# Tuning an antibody Fv against the Smr domain of MutS2

The target is the Smr domain of endonuclease MutS2 from Fusobacterium nucleatum subsp. nucleatum. The site spans two helical stretches and a loop near the domain's N-terminus.

Target sequence: IDLRGKMVDEAVYELETYLDRATLNGYTEVYVIHGKGTGALREGILKYLKACKYVKEYRIGGHGEGGLGCTVVTLK

Starting Fv: VH: QVQLVQSGAEVKKPGASVKVSCKASGYTFTKYSMNWMRQAPGQGLEWMGWIIIRYPLTTYADKFQGRVTFTLDTSISTAYMELSRLRSDDTAVYYCARMSSRIPLIKDIKWGQGTLVTVSS VL: DVVMTQSPLSLPVTLGQPASISCRSSQSLVNENGNTWLHWYLQKPGQSPQLLIYLVSNRAWGVPDRFSGSGSGTDFTLKISRVEAEDVGVYYCMQSLAMPYTFGQGTKLEIK

Folding the sequences together gives this model.
């Protein structure tokens, strides 16, 4: 999912909907593209993921995955 | 009709805490974020932080981190801001404001009437 | 923090004449999608702030078309084509791109 250019409140609403659908469709790992920007979007997404019921774990994207502009999410 | 009604003015001594309420009506409380600002007498506006009500998800401005807490009672559509360890320079009018960064909703900003908090010995 | 600097801080204007308020940010307010997160508020005497202009140039509900906003990047302008008595108050620019959200110092508009 690509959330670049969205502000935190909009992005978190869209991410919740996306993760719900991804869980129902049996995905185990998803990529959340948020960019680097001012950091506000990234920090808001990480705060949400920390408490999210669909999320087993998450990590910063590695080389070739978008780095600090992407978060890789493992679903339960 | 959209309304944000804040609790009445308060006088506090240094070291005390204050809890300001903001009761919302006329809209779906969980659809927007609630923001808190303050304005010292004769001064400009200062953002204290926000709460995205649905989750909830809070963000505090660094200046207030550790002294401010945002809470909710969704059963009565009310947001609260509590500021602890008050100092005389916390004397200000405190505002709640309904806001959203979702572009279709940005123009739907509404501010409460303000709550004067006076901190004096 | 993003510093918002307004000019002038005091603006006496003759009724019916134009007025212009300048706002400068310490960094670009443009996000990755090209939206510019700069807004204008008016605080009339004894009232809470009210939104006038959002995203540089869009008028909020009920705002007369004599109010217009312009600018790009870091430099922004609010214009009033013909000042009316009801326009008295303090005008603030505000950015909501970066946290903390920050306001300019305010420009006090008065009828002279």
């Amino acid at each position: 999912i690509d959330l670049r250019g969205k502000m935190v409140d909009e992005a978190v609403y869209e991410l919740e909907t996306y993760l719900d659908r991804a869980t129902l469709n049996g995905y185990t790992e998803v990529y959340v593209i948020h960019g680097k920007g001012t950091g506000a979007l990234r920090e808001g997404i990480l705060k949400y993921l920390k408490a999210c019921k669909y999320v087993k774990e998450y990590r910063i994207g590695g080389h070739g995955e978008g780095g600090l502009g992407c978060t890789v999410v493992t679903l339960k | 009709q959209v309304q944000l009604v804040q609790s009445g003015a308060e006088v506090k001594k240094p070291g005390a805490s204050v809890k300001v309420s903001c009761k919302a009506s006329g809209y779906t409380f969980t659809k927007y974020s609630m923001n808190w600002m303050r304005q010292a007498p004769g001064q400009g506006l200062e953002w204290m932080g926000w709460i995205i009500i649905r989750y909830p998800l809070t963000t505090y401005a660094d200046k207030f981190q550790g002294r401010v807490t945002f809470t909710l009672d969704t059963s009565i559509s009310t947001a609260y801001m509590e500021l602890s360890r008050l100092r005389s320079d916390d004397t200000a009018v405190y505002y709640c404001a309904r806001m959203s960064s979702r572009i279709p909703l940005i123009k739907d900003i509404k501010w409460g009437q303000g709550t004067l908090v006076t901190v004096s010995s | 923090d993003v510093v918002m600097t307004q000019s002038p801080l005091s603006l006496p204007v003759t009724l019916g004449q134009p007025a212009s308020i300048s706002c400068r940010s310490s960094q670009s307010l443009v996000n990755e999608n090209g939206n510019t997160w700069l807004h204008w508020y008016l605080q009339k005497p004894g009232q809470s702030p009210q939104l006038l202009i959002y995203l540089v140039s869009n008028r909020a509900w009920g705002v007369p078309d004599r109010f217009s906003g312009s600018g790009s990047g870091t430099d922004f302008t609010l214009k009033i084509s013909r000042v009316e008595a009801e326009d008295v108050g303090v005008y603030y620019c505000m950015q909501s791109l970066a946290m903390p959200y920050t306001f300019g110092q305010g420009t006090k508009l008065e009828i002279k």

The target loop supplies Arg4, Gly5 and Met7. One helical stretch presents Val8, Asp9, Glu10, Val12, Tyr13 and Glu16, and the other Gly44, Lys47 and Tyr48.

Numbering is sequential along each chain. Binder residues carry a VH or VL label, and unlabelled residues are the target's. Every structure and binding verdict here comes from prediction, not measurement. The baseline is the best design so far.

## 1. VL E32Y

VL Glu32, in CDR-L1, rests against target Arg4. The E32Y variant is predicted to bind about as well as the baseline, so it is not kept. Tyrosine touches both Arg4 and Gly5, but VL Asn33 stops packing against Gly5, which may make this an even trade.

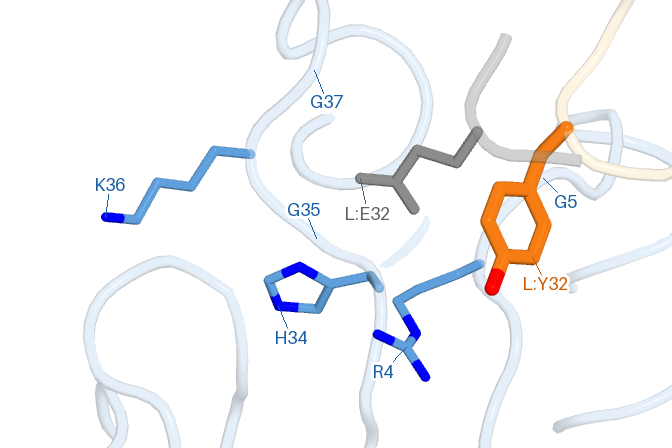
VL E32Y near target Arg4 and Gly5, with the old side chain gray, the new one orange and target residues blue. Here and below, any dashes link polar atoms that lie close in one sampled model; a bond that most other predictions lack is treated as absent in the text.

## 2. VL E32S

The same glutamate beside Arg4 now becomes serine. If E32S goes ahead, the baseline is predicted to be matched, and glutamate stays. Serine exchanges the Arg4 contact for a hydrogen bond to the Gly5 backbone. Neither size nor charge seems to matter much here.

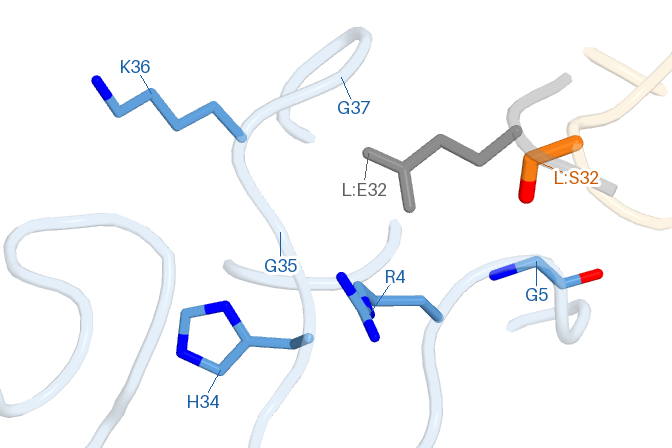
VL E32S near target Arg4 and Gly5.

## 3. VL W37Y

VL Trp37 is a framework residue lying against Met7. The predicted effect of W37Y is stronger binding, and the edit joins the baseline. Tyrosine still meets Met7, while VL Asn33 loses its packing against Gly5. Both aromatic rings suit methionine, so the contacts don't explain the gain.

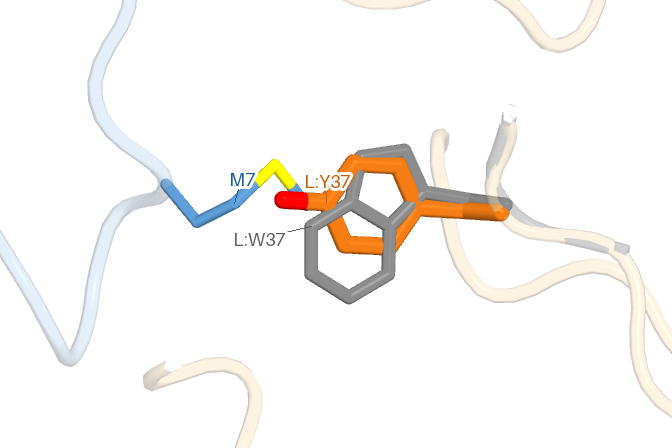
VL W37Y beside target Met7, with the old binder laid onto the new pose.

## 4. VH S33T

VH Ser33, in CDR-H1, has no consistent contact with the target. With S33T present, modelled binding appears enhanced, and the edit is carried forward. Threonine packs against Asp9, and VH Ser101 gains a hydrogen bond to that residue. The added methyl group may fill a small gap and steady the aspartate.

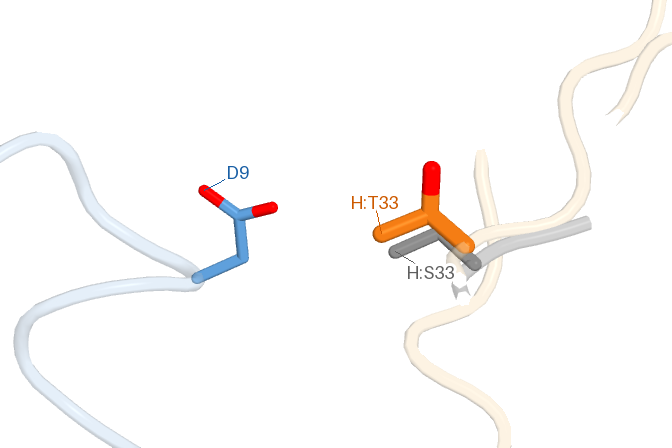
VH S33T beside target Asp9.

## 5. VH Y55H

VH Tyr55, in CDR-H2, sits against Val12, Glu16 and Tyr48, hydrogen bonding to Glu16 and the Val12 backbone. In the prediction, Y55H probably yields a looser binder, so tyrosine stays.

Histidine keeps the packing but makes neither hydrogen bond, perhaps because it is shorter. VH Leu57 also loses Val12. New backbone bonds from VH Thr30 and VH Lys31 to Tyr13 seem not to compensate.

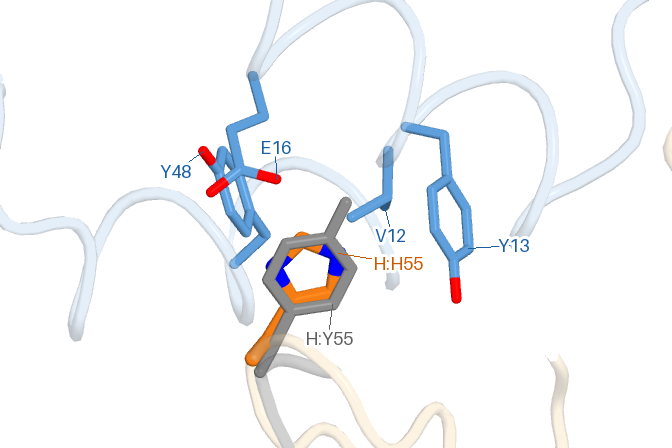
VH Y55H among target Val12, Tyr13, Glu16 and Tyr48.

## 6. VH W50K and VL N31L

VH Trp50, in CDR-H2, covers Val8 and Asp9, while VL Asn31, in CDR-L1, hydrogen bonds to the Gly5 backbone. The W50K plus N31L variant is expected to bind far less avidly than the baseline and is dropped.

Lysine forms a salt bridge with Asp9 but leaves Val8. Leucine touches Gly5, Lys6 and Met7, but its side chain cannot hydrogen bond. VH Tyr55 also loses its bond to Glu16. This variant alone cannot divide the blame between the edits.

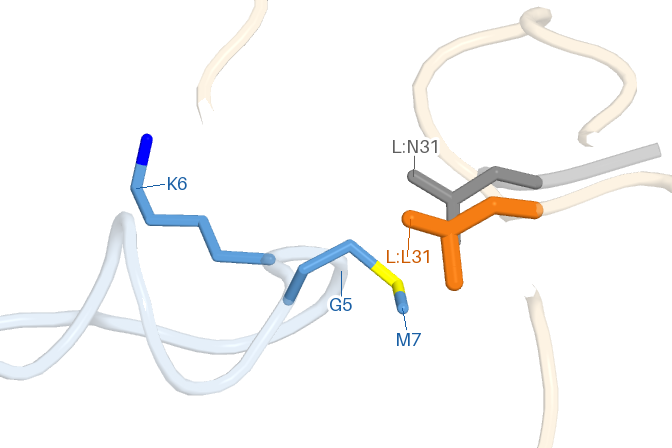
VL N31L beside target Gly5, Lys6 and Met7.

## 7. VH R54G

VH Arg54, in CDR-H2, lies along Tyr13 and Glu16 and forms a salt bridge with the latter. If R54G goes ahead, the baseline is predicted to remain the better binder by far.

Glycine only grazes Glu16, and neighbouring VH Tyr55 loses its Val12 packing and Glu16 hydrogen bond. Removing the side chain probably costs both the charge pairing and support for the adjacent tyrosine.

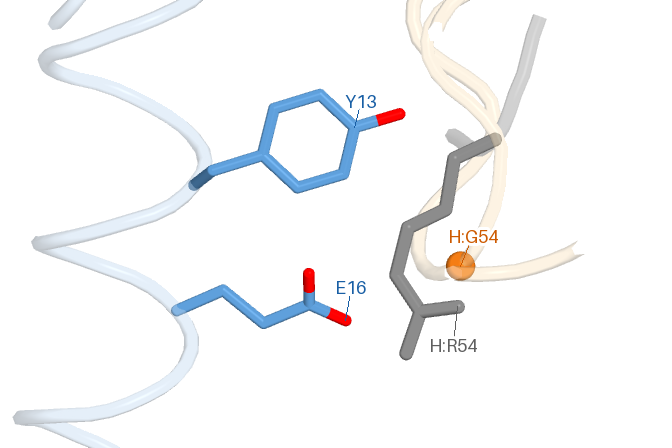
VH R54G beside target Tyr13 and Glu16.

## 8. VH W50K

This time VH Trp50, which covers Val8 and Asp9, is replaced on its own. The expected effect is weaker binding, so tryptophan stays.

Lysine again pairs with Asp9, but the ring's packing is gone and VH Ser101 loses a hydrogen bond to Asp9. A salt bridge seems a poor substitute for a broad aromatic surface here. The larger drop in variant 6 suggests that VL N31L adds its own cost, at least alongside this lysine.

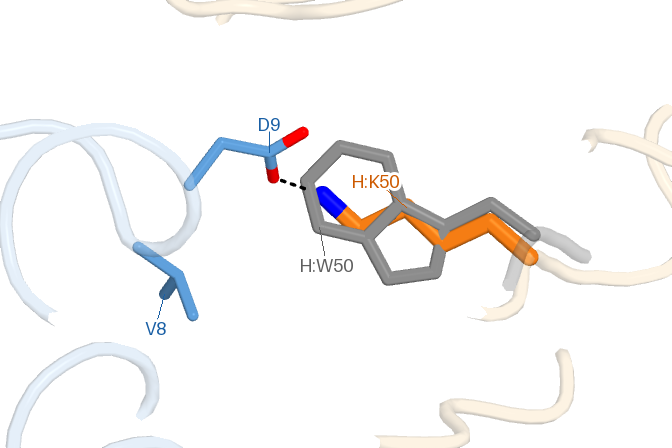
VH W50K beside target Val8 and Asp9.

## 9. VH R54W

Tryptophan replaces VH Arg54, which touches Tyr13 and pairs with Glu16. With R54W present, computed binding appears diminished, and the edit is discarded.

The ring contacts Val12, Tyr13 and Glu16 but offers no charge. As with glycine, VH Tyr55 loses its Val12 packing and Glu16 bond. Bulk appears to recover only part of what arginine provides.

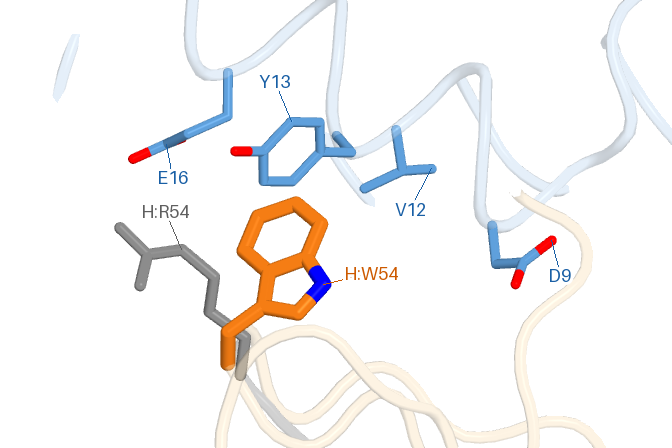
VH R54W near target Asp9, Val12, Tyr13 and Glu16.

## 10. VL E32S

In the current baseline, VL Glu32 packs against Gly5 and hydrogen bonds to its backbone. Applied here, E32S is predicted to yield a roughly equivalent binder and is not adopted. Serine hardly reaches Gly5, and VL Leu97 loses Met7. The position again looks tolerant.

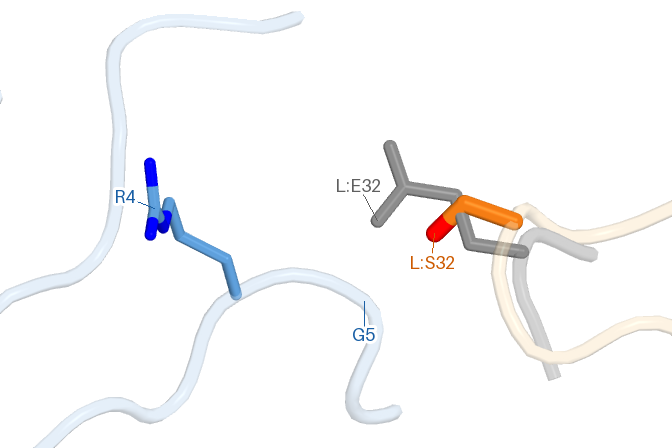
VL E32S beside target Arg4 and Gly5.

## 11. VL Y37I

Isoleucine replaces VL Tyr37, the ring against Met7. This variant is predicted to bind less avidly than the baseline, so tyrosine stays.

Isoleucine makes no lasting target contact, and VL Asn31 and VL Glu32 both lose their bonds to the Gly5 backbone. Tryptophan and tyrosine both reach Met7, whereas this branched side chain is probably too short.

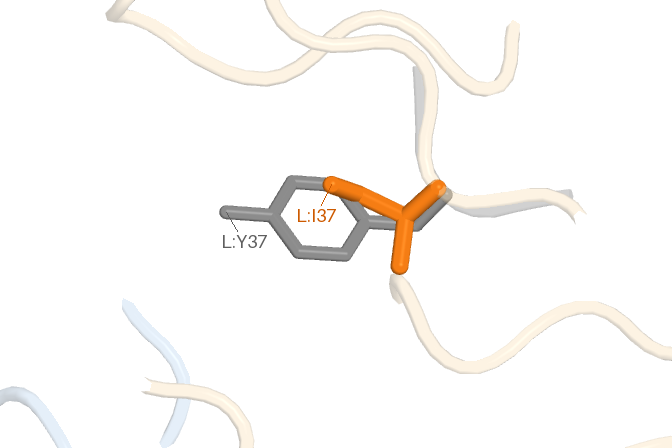
VL Y37I, with the old binder laid onto the new pose.

## 12. VH Y55W

Tryptophan replaces VH Tyr55, which packs among Val12, Glu16 and Tyr48 and hydrogen bonds to the first two. If Y55W goes ahead, the baseline is expected to remain the better binder.

The larger ring adds Tyr13 and keeps a bond to Glu16, but loses the one to the Val12 backbone. Histidine lacks that bond too, hinting that tyrosine's hydroxyl is particularly well placed. Some VL contacts with Gly5 and Met7 also disappear.

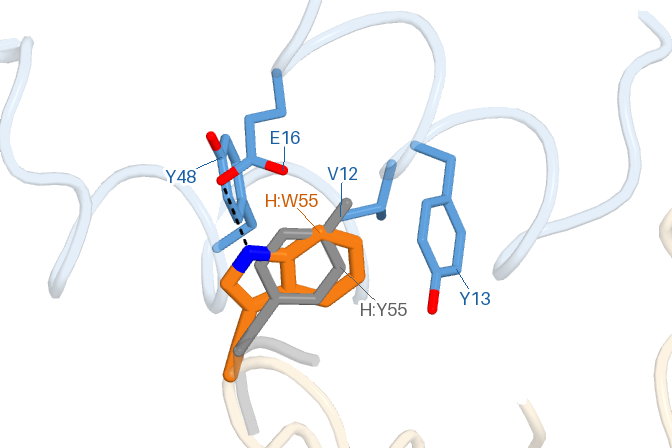
VH Y55W among target Val12, Tyr13, Glu16 and Tyr48.

## 13. VH I103L

VH Ile103, in CDR-H3, has no stable target contact. The predicted effect of I103L is much weaker binding, and isoleucine is retained.

Leucine merely brushes Glu10. Asp9 loses its packing with VH Thr33 and a hydrogen bond from VH Ser101, though it gains one from VH Ser100. Isoleucine may help shape the loop, but the contacts don't fully explain so large a drop.

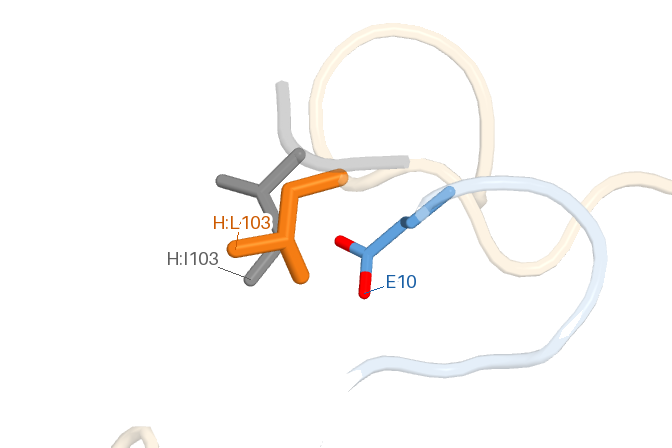
VH I103L near target Glu10.

## 14. VH Y55K and VH S101T

VH Tyr55 engages Val12, Glu16 and Tyr48, while VH Ser101, in CDR-H3, touches Met7 and hydrogen bonds to Asp9. With Y55K and S101T present, predicted binding appears greatly diminished, and neither is kept.

The complex cannot be modelled reliably, so there are no new contacts to read. Losing the ring or crowding Asp9 could each hurt, but neither edit is tested alone.

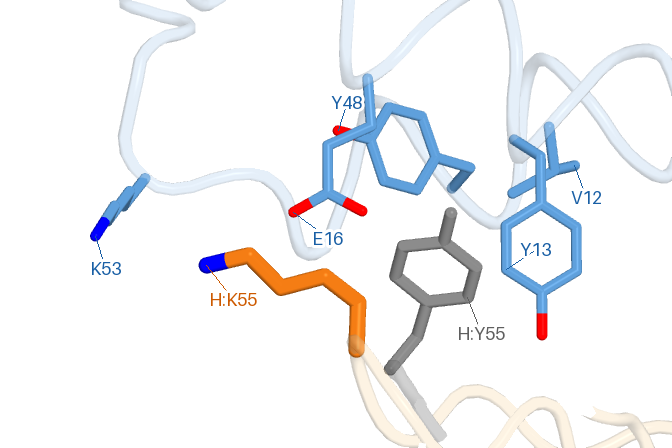
VH Y55K with target Val12, Tyr13, Glu16, Tyr48 and Lys53.

## 15. VH L57W

VH Leu57, in CDR-H2, nestles among Val12, Lys47 and Tyr48, bridging the helical stretches. L57W is predicted to yield a far looser binder, so leucine stays. No trustworthy binding geometry emerges. Tryptophan may simply be too large for this space.

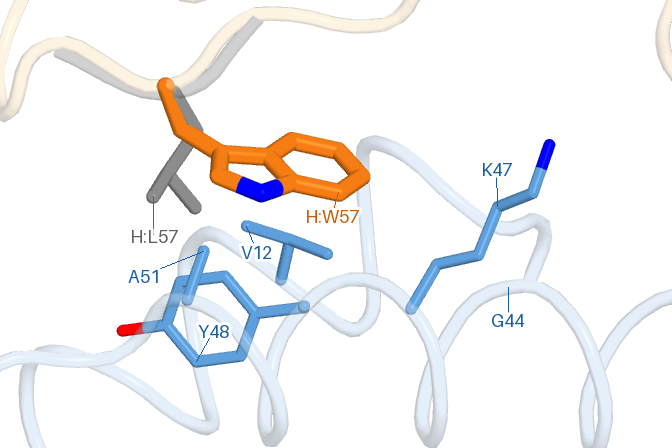
VH L57W near target Val12, Lys47 and Tyr48, with the old binder laid onto the new pose.

## 16. VH T58E and VH T59W

In CDR-H2, VH Thr58 bonds to Lys47 through its own backbone, and VH Thr59 just skims that lysine. The T58E plus T59W variant is expected to bind slightly more avidly than the baseline, and both edits are carried forward.

Glutamate preserves the backbone bond, while tryptophan packs against Val8 and Lys47. The extra packing may help, as may a negative charge near lysine, but their contributions cannot be separated.

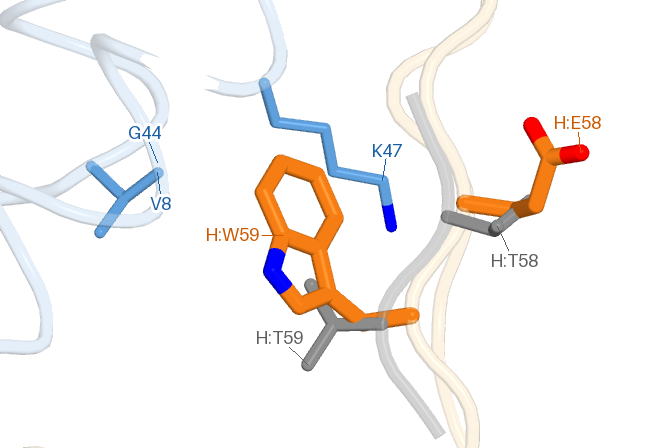
VH T58E and VH T59W near target Val8, Gly44 and Lys47.

## 17. VH R102F and VL N33Y

VH Arg102, in CDR-H3, lies against Glu10 and Tyr13, while VL Asn33, in CDR-L1, now only grazes Gly5 and Glu10. If R102F and N33Y go ahead, the baseline is predicted to be matched, so it stays unchanged.

Phenylalanine keeps arginine's partners and adds Asp9. Tyrosine bonds to the Arg4 backbone and touches Gly5 and Lys6. However, VH Trp59 shifts from Val8 and Lys47 to Ala40 and Glu43, and VH Arg54 loses Tyr13. The gains and losses may cancel.

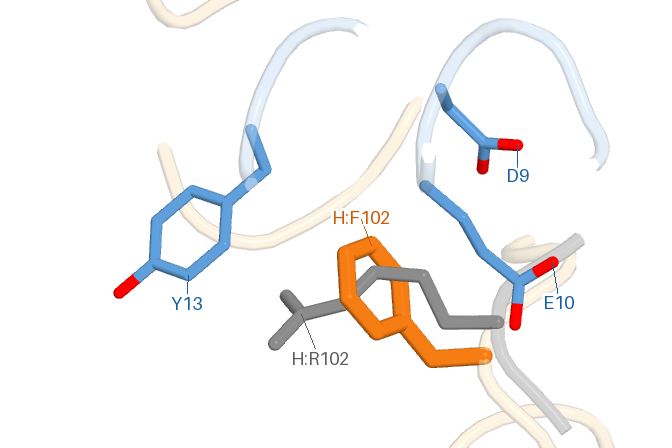
VH R102F beside target Asp9, Glu10 and Tyr13.

## What this target wants

The best design is variant 16, combining VL W37Y with VH S33T, T58E and T59W. It is predicted to bind far better than the starting Fv, with moderate confidence in the modelled interface.

Final Fv: VH: QVQLVQSGAEVKKPGASVKVSCKASGYTFTKYTMNWMRQAPGQGLEWMGWIIIRYPLEWYADKFQGRVTFTLDTSISTAYMELSRLRSDDTAVYYCARMSSRIPLIKDIKWGQGTLVTVSS VL: DVVMTQSPLSLPVTLGQPASISCRSSQSLVNENGNTYLHWYLQKPGQSPQLLIYLVSNRAWGVPDRFSGSGSGTDFTLKISRVEAEDVGVYYCMQSLAMPYTFGQGTKLEIK

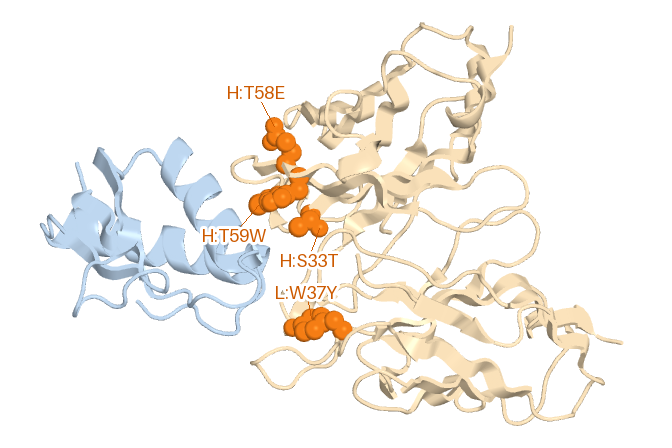
The final complex, with the target pale blue, the binder pale orange and side chains that differ from the start as orange spheres.

Along the helices, the predictions favor a CDR-H2 that combines packing with well-placed polar groups. That means aromatic VH Trp50 over Val8 and Asp9, positive VH Arg54 and hydrogen-bonding VH Tyr55 at Glu16, and medium-sized, hydrophobic VH Leu57 between the helices. VH Glu58 and VH Trp59 together add a little near Lys47.

Around Asp9, they favor small hydroxyl-bearing residues, VH Thr33 and VH Ser101. Met7 is best served by an aromatic at VL 37, preferably tyrosine, while VL Asn31 bonds to the nearby Gly5 backbone. VL 32 accepts glutamate, serine or tyrosine.

The predictions argue against trading VH Trp50 for lysine, removing the charge at VH 54, swapping the ring at VH 55, putting tryptophan at VH 57 or using a short aliphatic residue at VL 37. They also favor keeping VH Ile103, where even leucine is costly although the isoleucine itself makes no steady target contact.